Nanobody variants against the bacterial toxin YoeB

Target, YoeB: MKLIFSEQSWSDYLYWQQIDKKIIKRINELIKDIKRTPFSGIGKPEPLKHNLAGFWSRRITDEHRLIYRITDSAIEIASCRYHY

Starting nanobody, numbered sequentially along the chain: EVQLVESGGGLVQPGGSLRLSCAASGFTFSNYNMYWVRQAPGKGLEWVATILGKSKRKYYVDSVKGRFTISRDNAKKSLYLQMNSLRAEDTAVYYCARDYDGDDGSDPDDDFGFYRGQGTLVTVSS

A model of the two together, with the target as the first chain:
């Protein structure tokens, strides 16, 4: 299964690489756990509503979420900065 | 209107089996991932299983792997959960669920962002 970053999520990821290495480490842990178990696990996974229906959220911090979707071929990372 | 109607629950002894069904209407069923979620007495909602709409790839919570099988029939707009080797801790109301995109004029606050039906009660007791 491929891992795909959107332009937004790649920009978020690069931001964290420069600003806070602990946040990058947390994001990497969350992605590893999504690969193992996409709908349960660390970070309080929960489905999103409305314009983000089909996407799931895991907590990076109180302020930041990892937003992702599972498709047939990929784990798609939509964003990893800010809160919905 | 999106409608999800669960059936097949009942009273069963530990080690027994049940097959849950869910009839879906009001949306293009094959376009949506479908879920079973459950709520034990006095507890919050727990995700149980997912089946993807196109590939029909299946995912399960660890506590039910090897015992439960999710399936779907896109032509009949139906979702199923075959439950084998049932245990007392599987006692819950089981809900058929779909992602909530807000088209039916209701907002199911705090339901894991799901449309869900009324549920079907499964009681596992000796």
């Amino acid at each position: 299964m491929k891992l795909i970053f959107s332009e937004q999520s790649w920009s978020d990821y690069l931001y964290w690489q420069q600003i806070d290495k602990k946040i990058i480490k947390r994001i990497n842990e969350l992605i590893k756990d999504i690969k193992r178990t996409p709908f349960s696990g660390i970070g309080k996974p929960e489905p999103l509503k409305h314009n983000l229906a089909g996407f799931w959220s895991r907590r990076i911090t109180d302020e930041h979420r990892l937003i992702y979707r599972i498709t047939d071929s990929a784990i798609e990372i939509a964003s990893c900065r800010y809160h919905y | 209107e999106v409608q999800l109607v669960e059936s097949g629950g009942g009273l069963v002894q530990p080690g027994g089996s049940l097959r849950l069904s869910c009839a879906a209407s009001g949306f293009t069923f094959s376009n949506y991932n479908m879920y079973w979620v459950r709520q034990a007495p006095g507890k919050g909602l727990e995700w149980v299983a997912t089946i993807l709409g196109k590939s029909k790839r299946k995912y399960y919570v660890d506590s039910v792997k090897g015992r439960f099988t999710i399936s779907r029939d896109n032509a009949k707009k139906s979702l199923y959960l075959q439950m084998n080797s049932l245990r007392a801790e599987d006692t819950a109301v089981y809900y058929c669920a779909r992602d909530y995109d807000g088209d039916d004029g209701s907002d199911p606050d705090d339901d894991f962002g799901f449309y869900r039906g009324q549920g079907t009660l499964v009681t596992v007791s000796s």

All structures here are predicted, and each outcome is computed from the modelled interface rather than measured.

The first variant, p.Tyr59Phe/p.Tyr100Leu/p.Asp101Tyr, scores far below the starting nanobody. Originally, Tyr59 in CDR2 rests against target Pro38, Phe39 and Ile70. In CDR3, Tyr100 lies on target Lys49 and His50, with a backbone hydrogen bond to the latter, while Asp101 only grazes the surface. The variant cannot be placed reliably, so no single swap takes the blame, and the starting design remains the current lead.

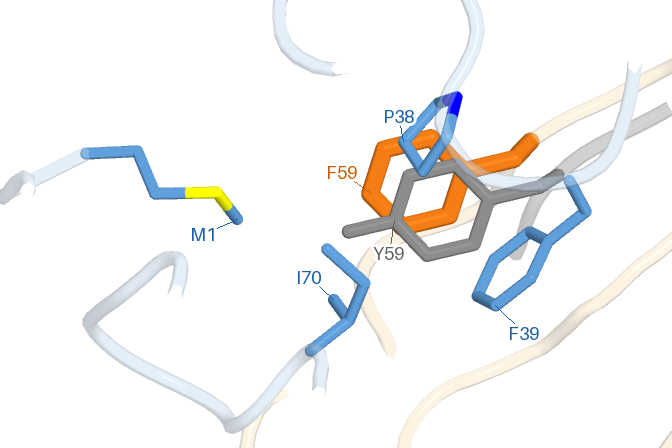
The p.Tyr59Phe swap near target Pro38, Phe39 and Ile70, with the old side chain gray, the new one orange and target residues blue. Throughout, dashed lines are the polar contacts of just the one model drawn; some don't hold up in repeat predictions, and the text doesn't count them.

With p.Ser106Asp in CDR3, predicted binding is essentially unchanged. Neither side chain makes a lasting target contact, which may be why the added charge is tolerated. Binder Gly102 gains a backbone hydrogen bond to target His50, but the swap is not kept.

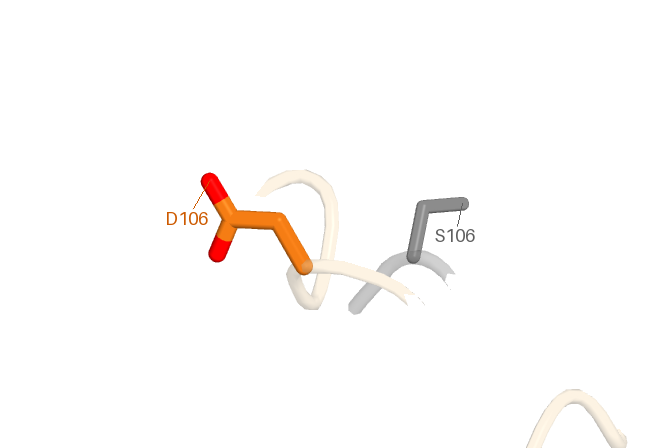
The p.Ser106Asp swap, with no target residue near enough to draw.

Also in CDR3, p.Phe112Tyr scores about level with the current lead. Tyrosine settles against target Pro47, which phenylalanine only brushes, and binder Gly102 again bonds to target His50. These extra contacts bring no clear benefit, and the starting design stays.

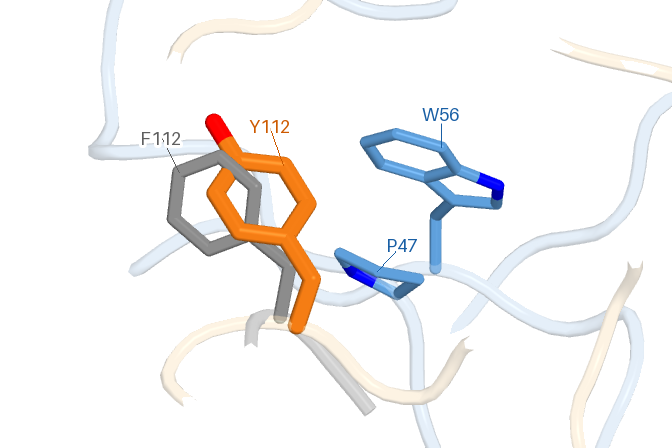
The p.Phe112Tyr swap beside target Pro47 and Trp56.

The combination p.Ser55Asn/p.Asp107Ser/p.Phe114Met is predicted to diminish binding. In the current lead, CDR2 Ser55 hydrogen-bonds to target Asp72, CDR3 Asp107 forms a salt bridge with target Lys49, and Phe114 covers target Pro47 and Trp56. Serine cannot preserve that charge pair, but the new pose is too uncertain to show which change matters.

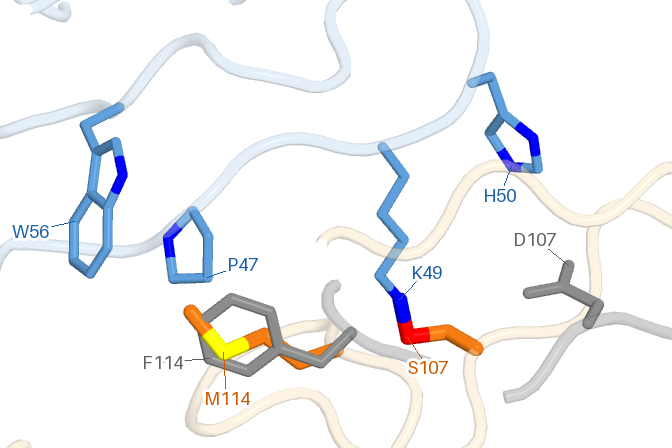
The p.Asp107Ser/p.Phe114Met swaps with target Pro47, Lys49, His50 and Trp56.

Next, p.Leu52Asn/p.Asp99Thr/p.Pro108Trp is predicted to destabilize the complex greatly. Beforehand, CDR3 Asp99 sits against target Ala53 and Gly54, while binder Leu52 and Pro108 make only glancing contacts. Replacing proline with bulky tryptophan could reshape CDR3, though there is no dependable pose to confirm this.

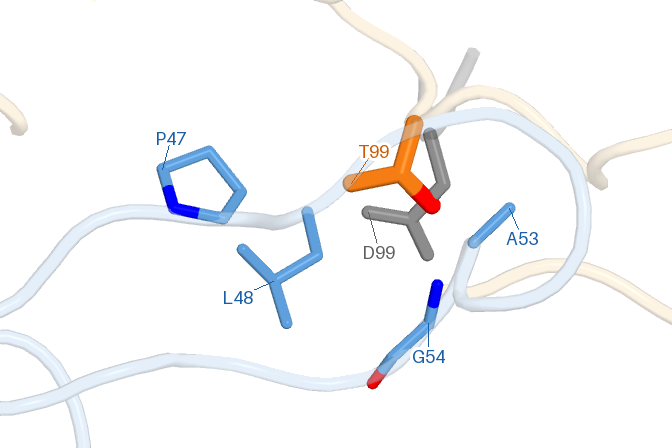
The p.Asp99Thr swap, laid onto the earlier design's pose, near target Ala53 and Gly54.

The CDR3 variant p.Asp101Ser/p.Phe112Tyr/p.Phe114Leu is predicted to boost binding and becomes the current lead. Ser101, like the aspartate, skims target His50 and Ala53. Tyr112 closes onto target Pro47, and Leu114 keeps the Pro47 contact while giving up target Trp56. The gain comes despite losing the salt bridge from binder Asp107 to target Lys49. Since p.Phe112Tyr alone is neutral, the other swaps or the combination probably account for it.

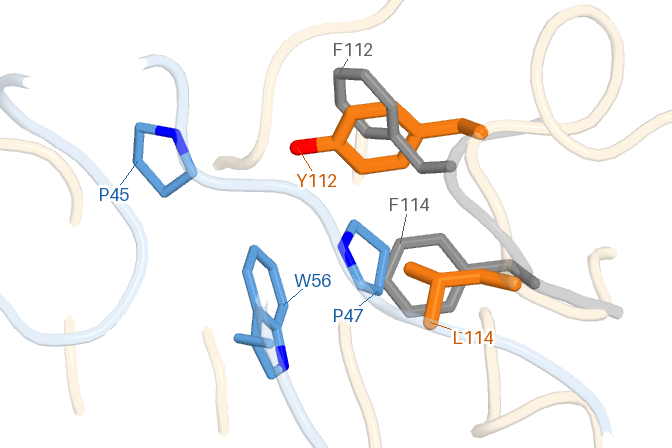
The p.Phe112Tyr/p.Phe114Leu swaps beside target Pro45, Pro47 and Trp56.

The reversal p.Leu114Phe scores far below the current lead. Phenylalanine reaches target Trp56 again, but binder Tyr35 loses its own contact with that residue. The larger ring may compete with Tyr35 for the tryptophan. This variant isolates Leu114 as important in this background, and the leucine stays.

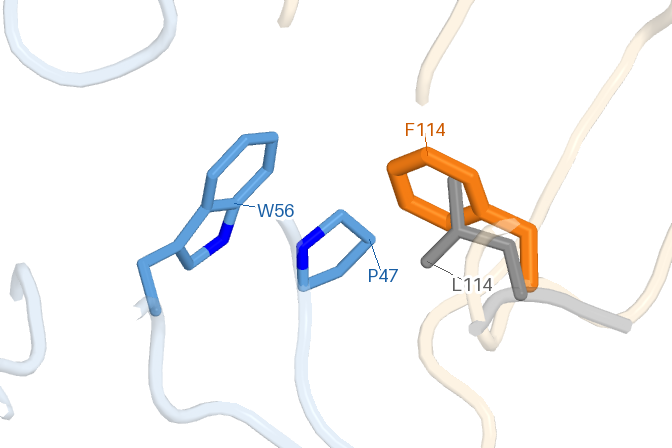
The p.Leu114Phe swap with target Pro47 and Trp56.

For p.Thr50Val/p.Asp107Glu/p.Pro108Tyr, predicted binding is sharply diminished. CDR2 Thr50 leans on target Phe39 in the current lead, while CDR3 Asp107 and Pro108 just reach target Lys49. Valine removes a hydroxyl and the other swaps add bulk, but without a trustworthy pose their effects cannot be separated.

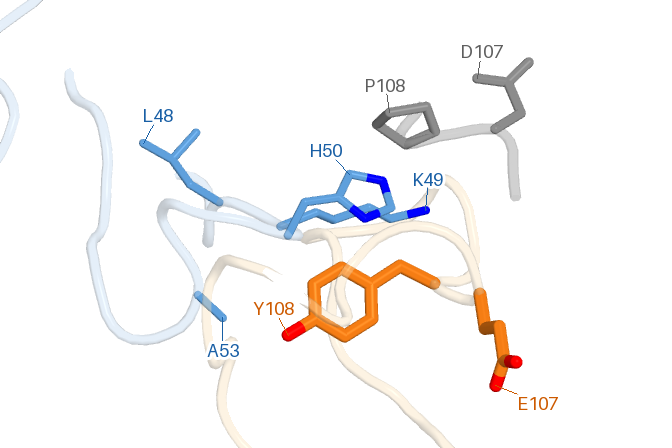
The p.Asp107Glu/p.Pro108Tyr swaps, laid onto the earlier design's pose, near target Lys49 and His50.

The swap p.Leu114Ile is predicted to destabilize the complex severely. Leucine fits against target Pro47, whereas the isoleucine variant finds no reliable placement. The two are equal in size and similarly hydrophobic, which suggests that branching next to the backbone suits this CDR3 position poorly.

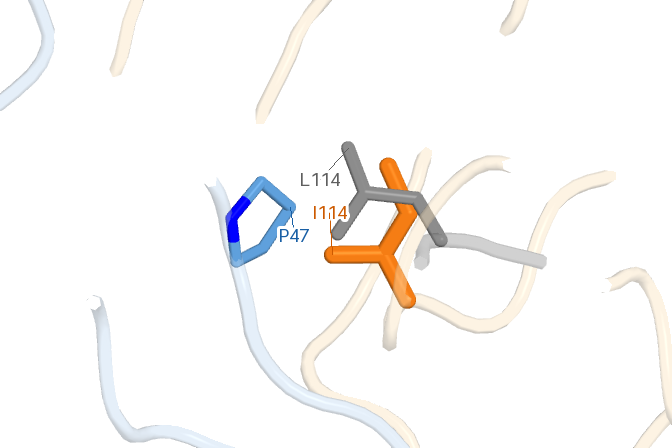
The p.Leu114Ile swap next to target Pro47.

In CDR1, p.Tyr35Asp scores far below the current lead. Tyr35 lies against target Phe39 and Trp56, and with aspartate the pose becomes uncertain. A short, charged side chain probably covers these aromatic rings poorly and is costly to bury.

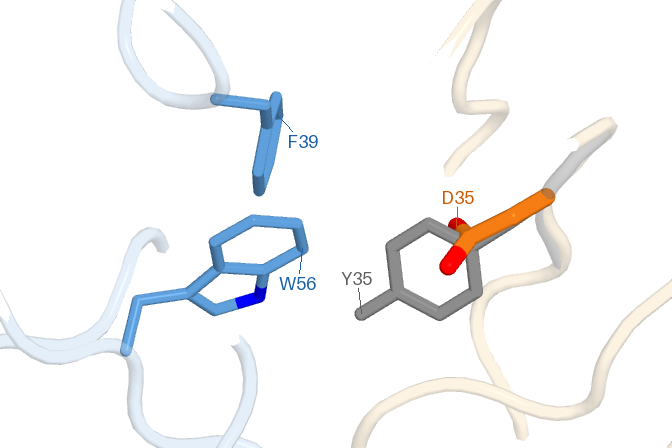
The p.Tyr35Asp swap, laid onto the earlier design's pose, with target Phe39 and Trp56.

Together, p.Leu52Asp/p.Asp103Asn/p.Tyr112Phe are predicted to diminish binding greatly, and they leave no credible pose. In the current lead, CDR2 Leu52 grazes target Ile70, Thr71 and Asp72, CDR3 Asp103 has no consistent partner, and Tyr112 rests on target Pro47. Repulsion between the new Asp52 and target Asp72 is plausible but is not tested alone.

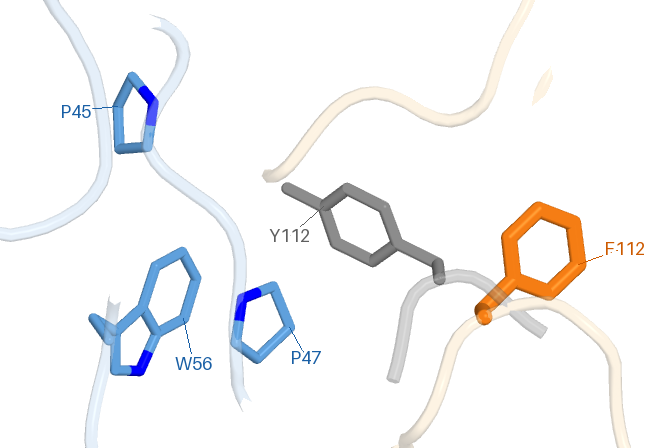
The p.Tyr112Phe swap, laid onto the earlier design's pose, near target Pro45, Pro47 and Trp56.

The CDR3 swap p.Gly105Asp is predicted to stabilize the complex greatly and joins the current lead. Neither residue holds a contact with the target, but binder Asp110 gains a backbone hydrogen bond to target Lys49. The effect seems indirect: replacing flexible glycine may favor a loop shape that presents the backbone to that lysine.

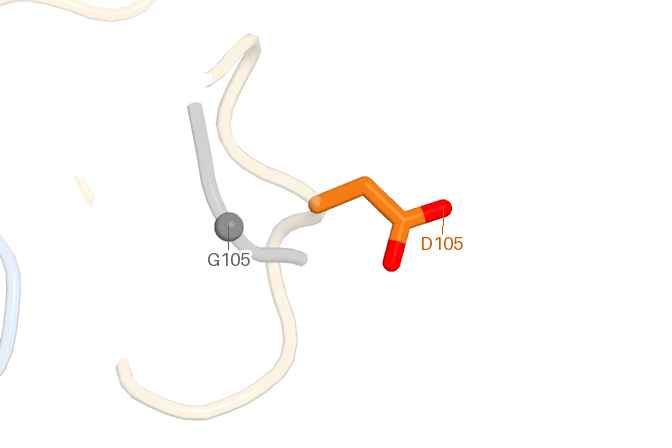
The p.Gly105Asp swap, with the old binder laid onto the new pose and no target residue near enough to draw.

In CDR2, p.Gly53Arg scores below the current lead. Arginine, like glycine, only brushes target Asp72. Binder Lys54 gains contact with Asp72, but hydrogen bonds from binder Asn33 to the target Ile70 backbone and from the binder Asp107 backbone to target Lys49 disappear. The long side chain may shift the fit while adding little of its own.

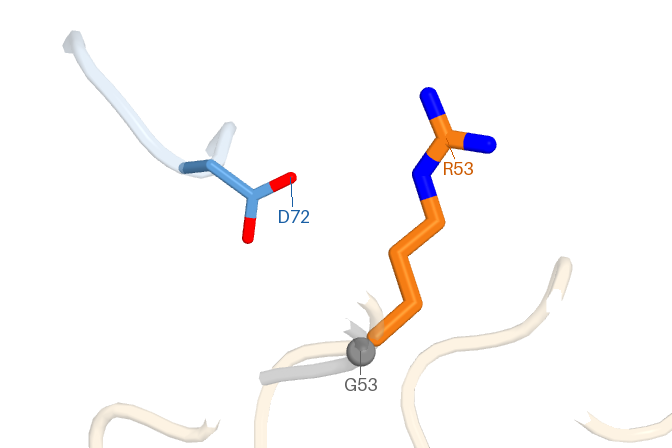
The p.Gly53Arg swap beside target Asp72.

A large destabilization of the complex is predicted for p.Asp99Tyr/p.Gly113Gln/p.Leu114Val. Before these CDR3 swaps, Asp99 meets target Gly54, Gly113 skims target Pro47 through Lys49, and Leu114 contacts Pro47. No reliable pose results. Added bulk may crowd the loop, and valine branches as isoleucine does, but neither explanation is isolated.

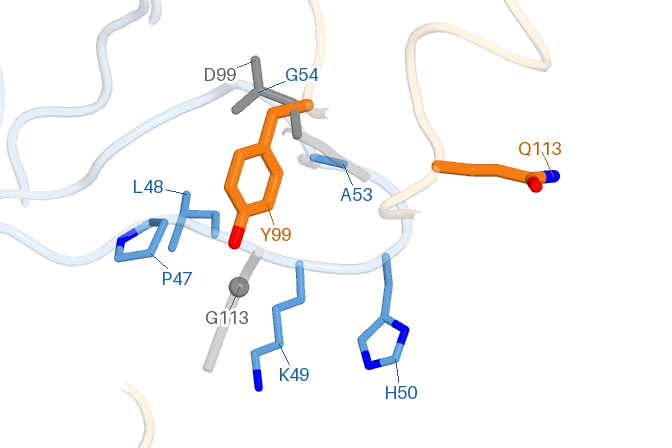
The p.Asp99Tyr/p.Gly113Gln swaps among target Pro47, Leu48, Lys49 and Gly54.

The variant p.Gly53Leu/p.Ser55Arg/p.Asp111Gly scores far below the current lead. Ser55 holds target Asp72 through both side-chain and backbone hydrogen bonds, and Gly53 and Asp111 touch the target lightly, whereas none of their replacements keeps a steady contact. Binder Lys54 and Arg57 pick up contacts with target Asp72, but binder Asn33, Asp107 and Asp110 lose their hydrogen bonds, suggesting disruption across the interface.

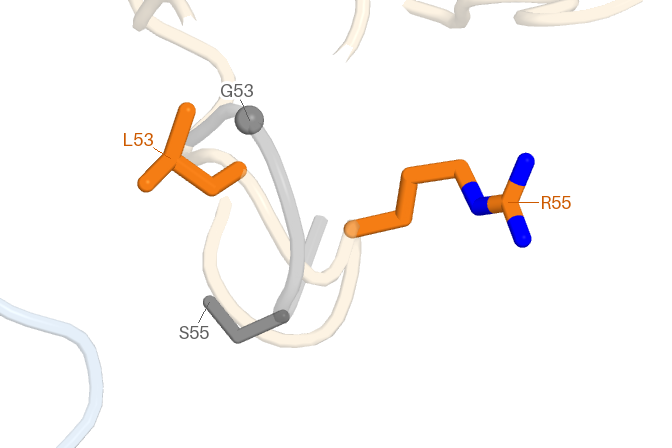
The p.Gly53Leu/p.Ser55Arg swaps, with the old binder laid onto the new pose and no target residue near enough to draw.

In CDR3, p.Gly113Ser is predicted to diminish binding. Serine presses against target Leu48 and Lys49, which glycine hardly reaches, and binder Tyr35 gains a hydrogen bond to target Trp56. However, the backbone bond from binder Asp110 to Lys49 is lost, so even a small side chain here may disturb the loop's fit.

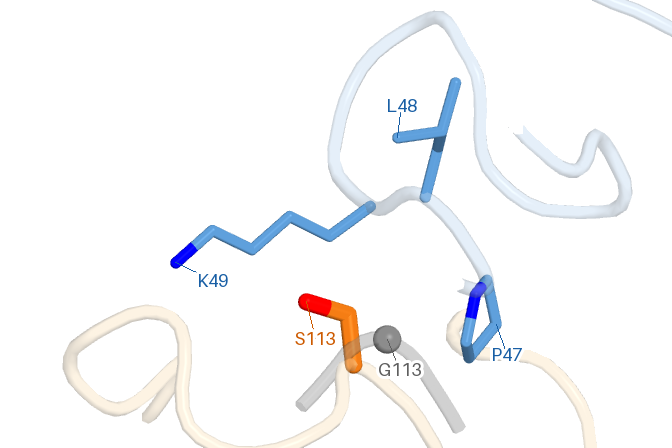
The p.Gly113Ser swap with target Pro47, Leu48 and Lys49.

With p.Tyr35Ile, the complex is predicted to be strongly destabilized, and no dependable pose replaces the tyrosine's contacts with target Phe39 and Trp56. Alongside the aspartate result, this suggests that hydrophobicity alone is insufficient and that tyrosine's reach, ring or hydroxyl matters.

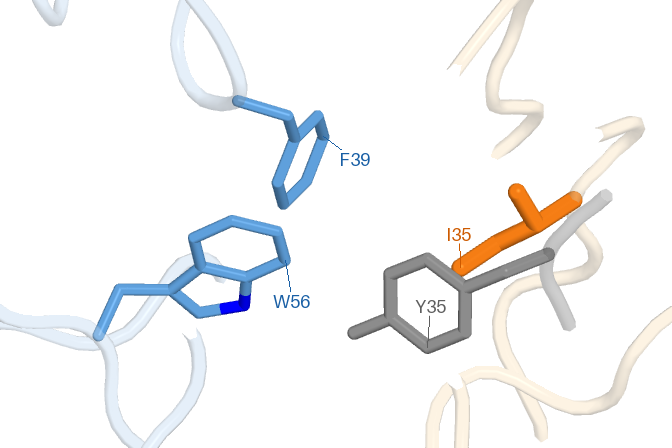
The p.Tyr35Ile swap beside target Phe39 and Trp56.

The CDR2 swap p.Gly53Pro scores above the current lead and is kept. Proline sits against target Asp72, which glycine only grazes. Binder Lys54 also contacts Asp72, and binder Tyr35 hydrogen-bonds to target Trp56. Each of those two gains appears in an earlier, lower-scoring variant, but here no hydrogen bonds are lost in exchange. Unlike arginine, compact and rigid proline may steady the turn in a suitable shape.

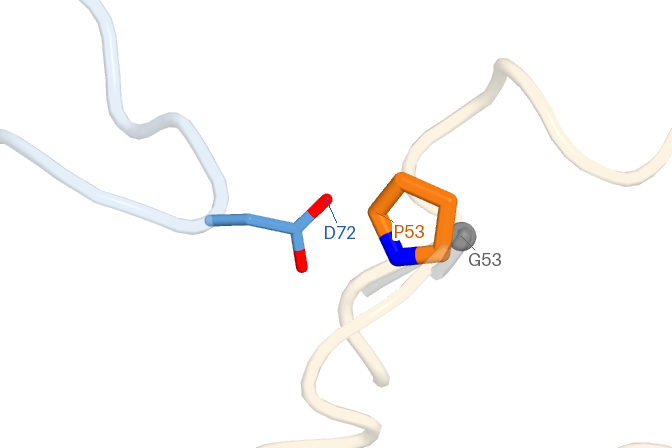
The p.Gly53Pro swap next to target Asp72.

The best design overall carries p.Gly53Pro/p.Asp101Ser/p.Gly105Asp/p.Phe112Tyr/p.Phe114Leu. It scores far above the start and has a confidently predicted interface.

Final sequence: EVQLVESGGGLVQPGGSLRLSCAASGFTFSNYNMYWVRQAPGKGLEWVATILPKSKRKYYVDSVKGRFTISRDNAKKSLYLQMNSLRAEDTAVYYCARDYSGDDDSDPDDDYGLYRGQGTLVTVSS

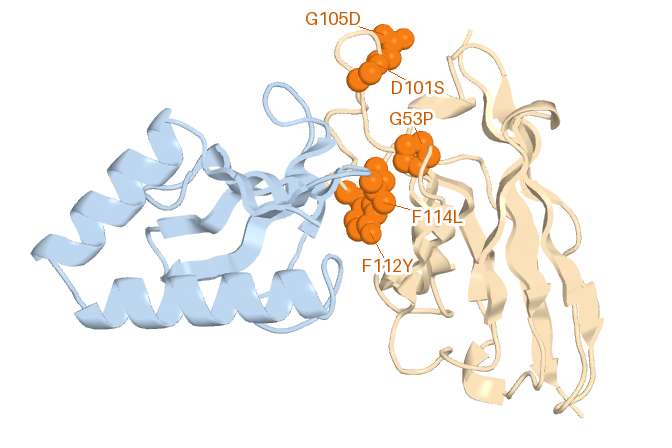
The whole final complex, with the target pale blue, the binder pale orange and side chains that differ from the start as orange spheres.

Against YoeB, the predictions favor covering the hydrophobic surface at target Pro38, Phe39 and Trp56 with aromatic binder residues Tyr35, Trp47 and Tyr59, supported by Thr50. Around target Ile70 and Asp72, they favor close packing from binder Leu52, Pro53 and Lys54, with hydrogen bonds from small polar Asn33 and Ser55. In CDR3, Tyr112 and Leu114 cover target Pro47, while binder Tyr100, Ser106 and the Asp110 backbone engage target Lys49, apparently helped indirectly by binder Asp105.

Single swaps argue against aspartate or isoleucine at binder position 35, arginine at 53, serine at 113, and isoleucine or a restored phenylalanine at 114. Changes at 52, 55, 99 and 108 also fare poorly, though only ever tested in combinations. Overall, the predictions favor swaps that appear to settle the loops, and an added contact is no guarantee of a better design.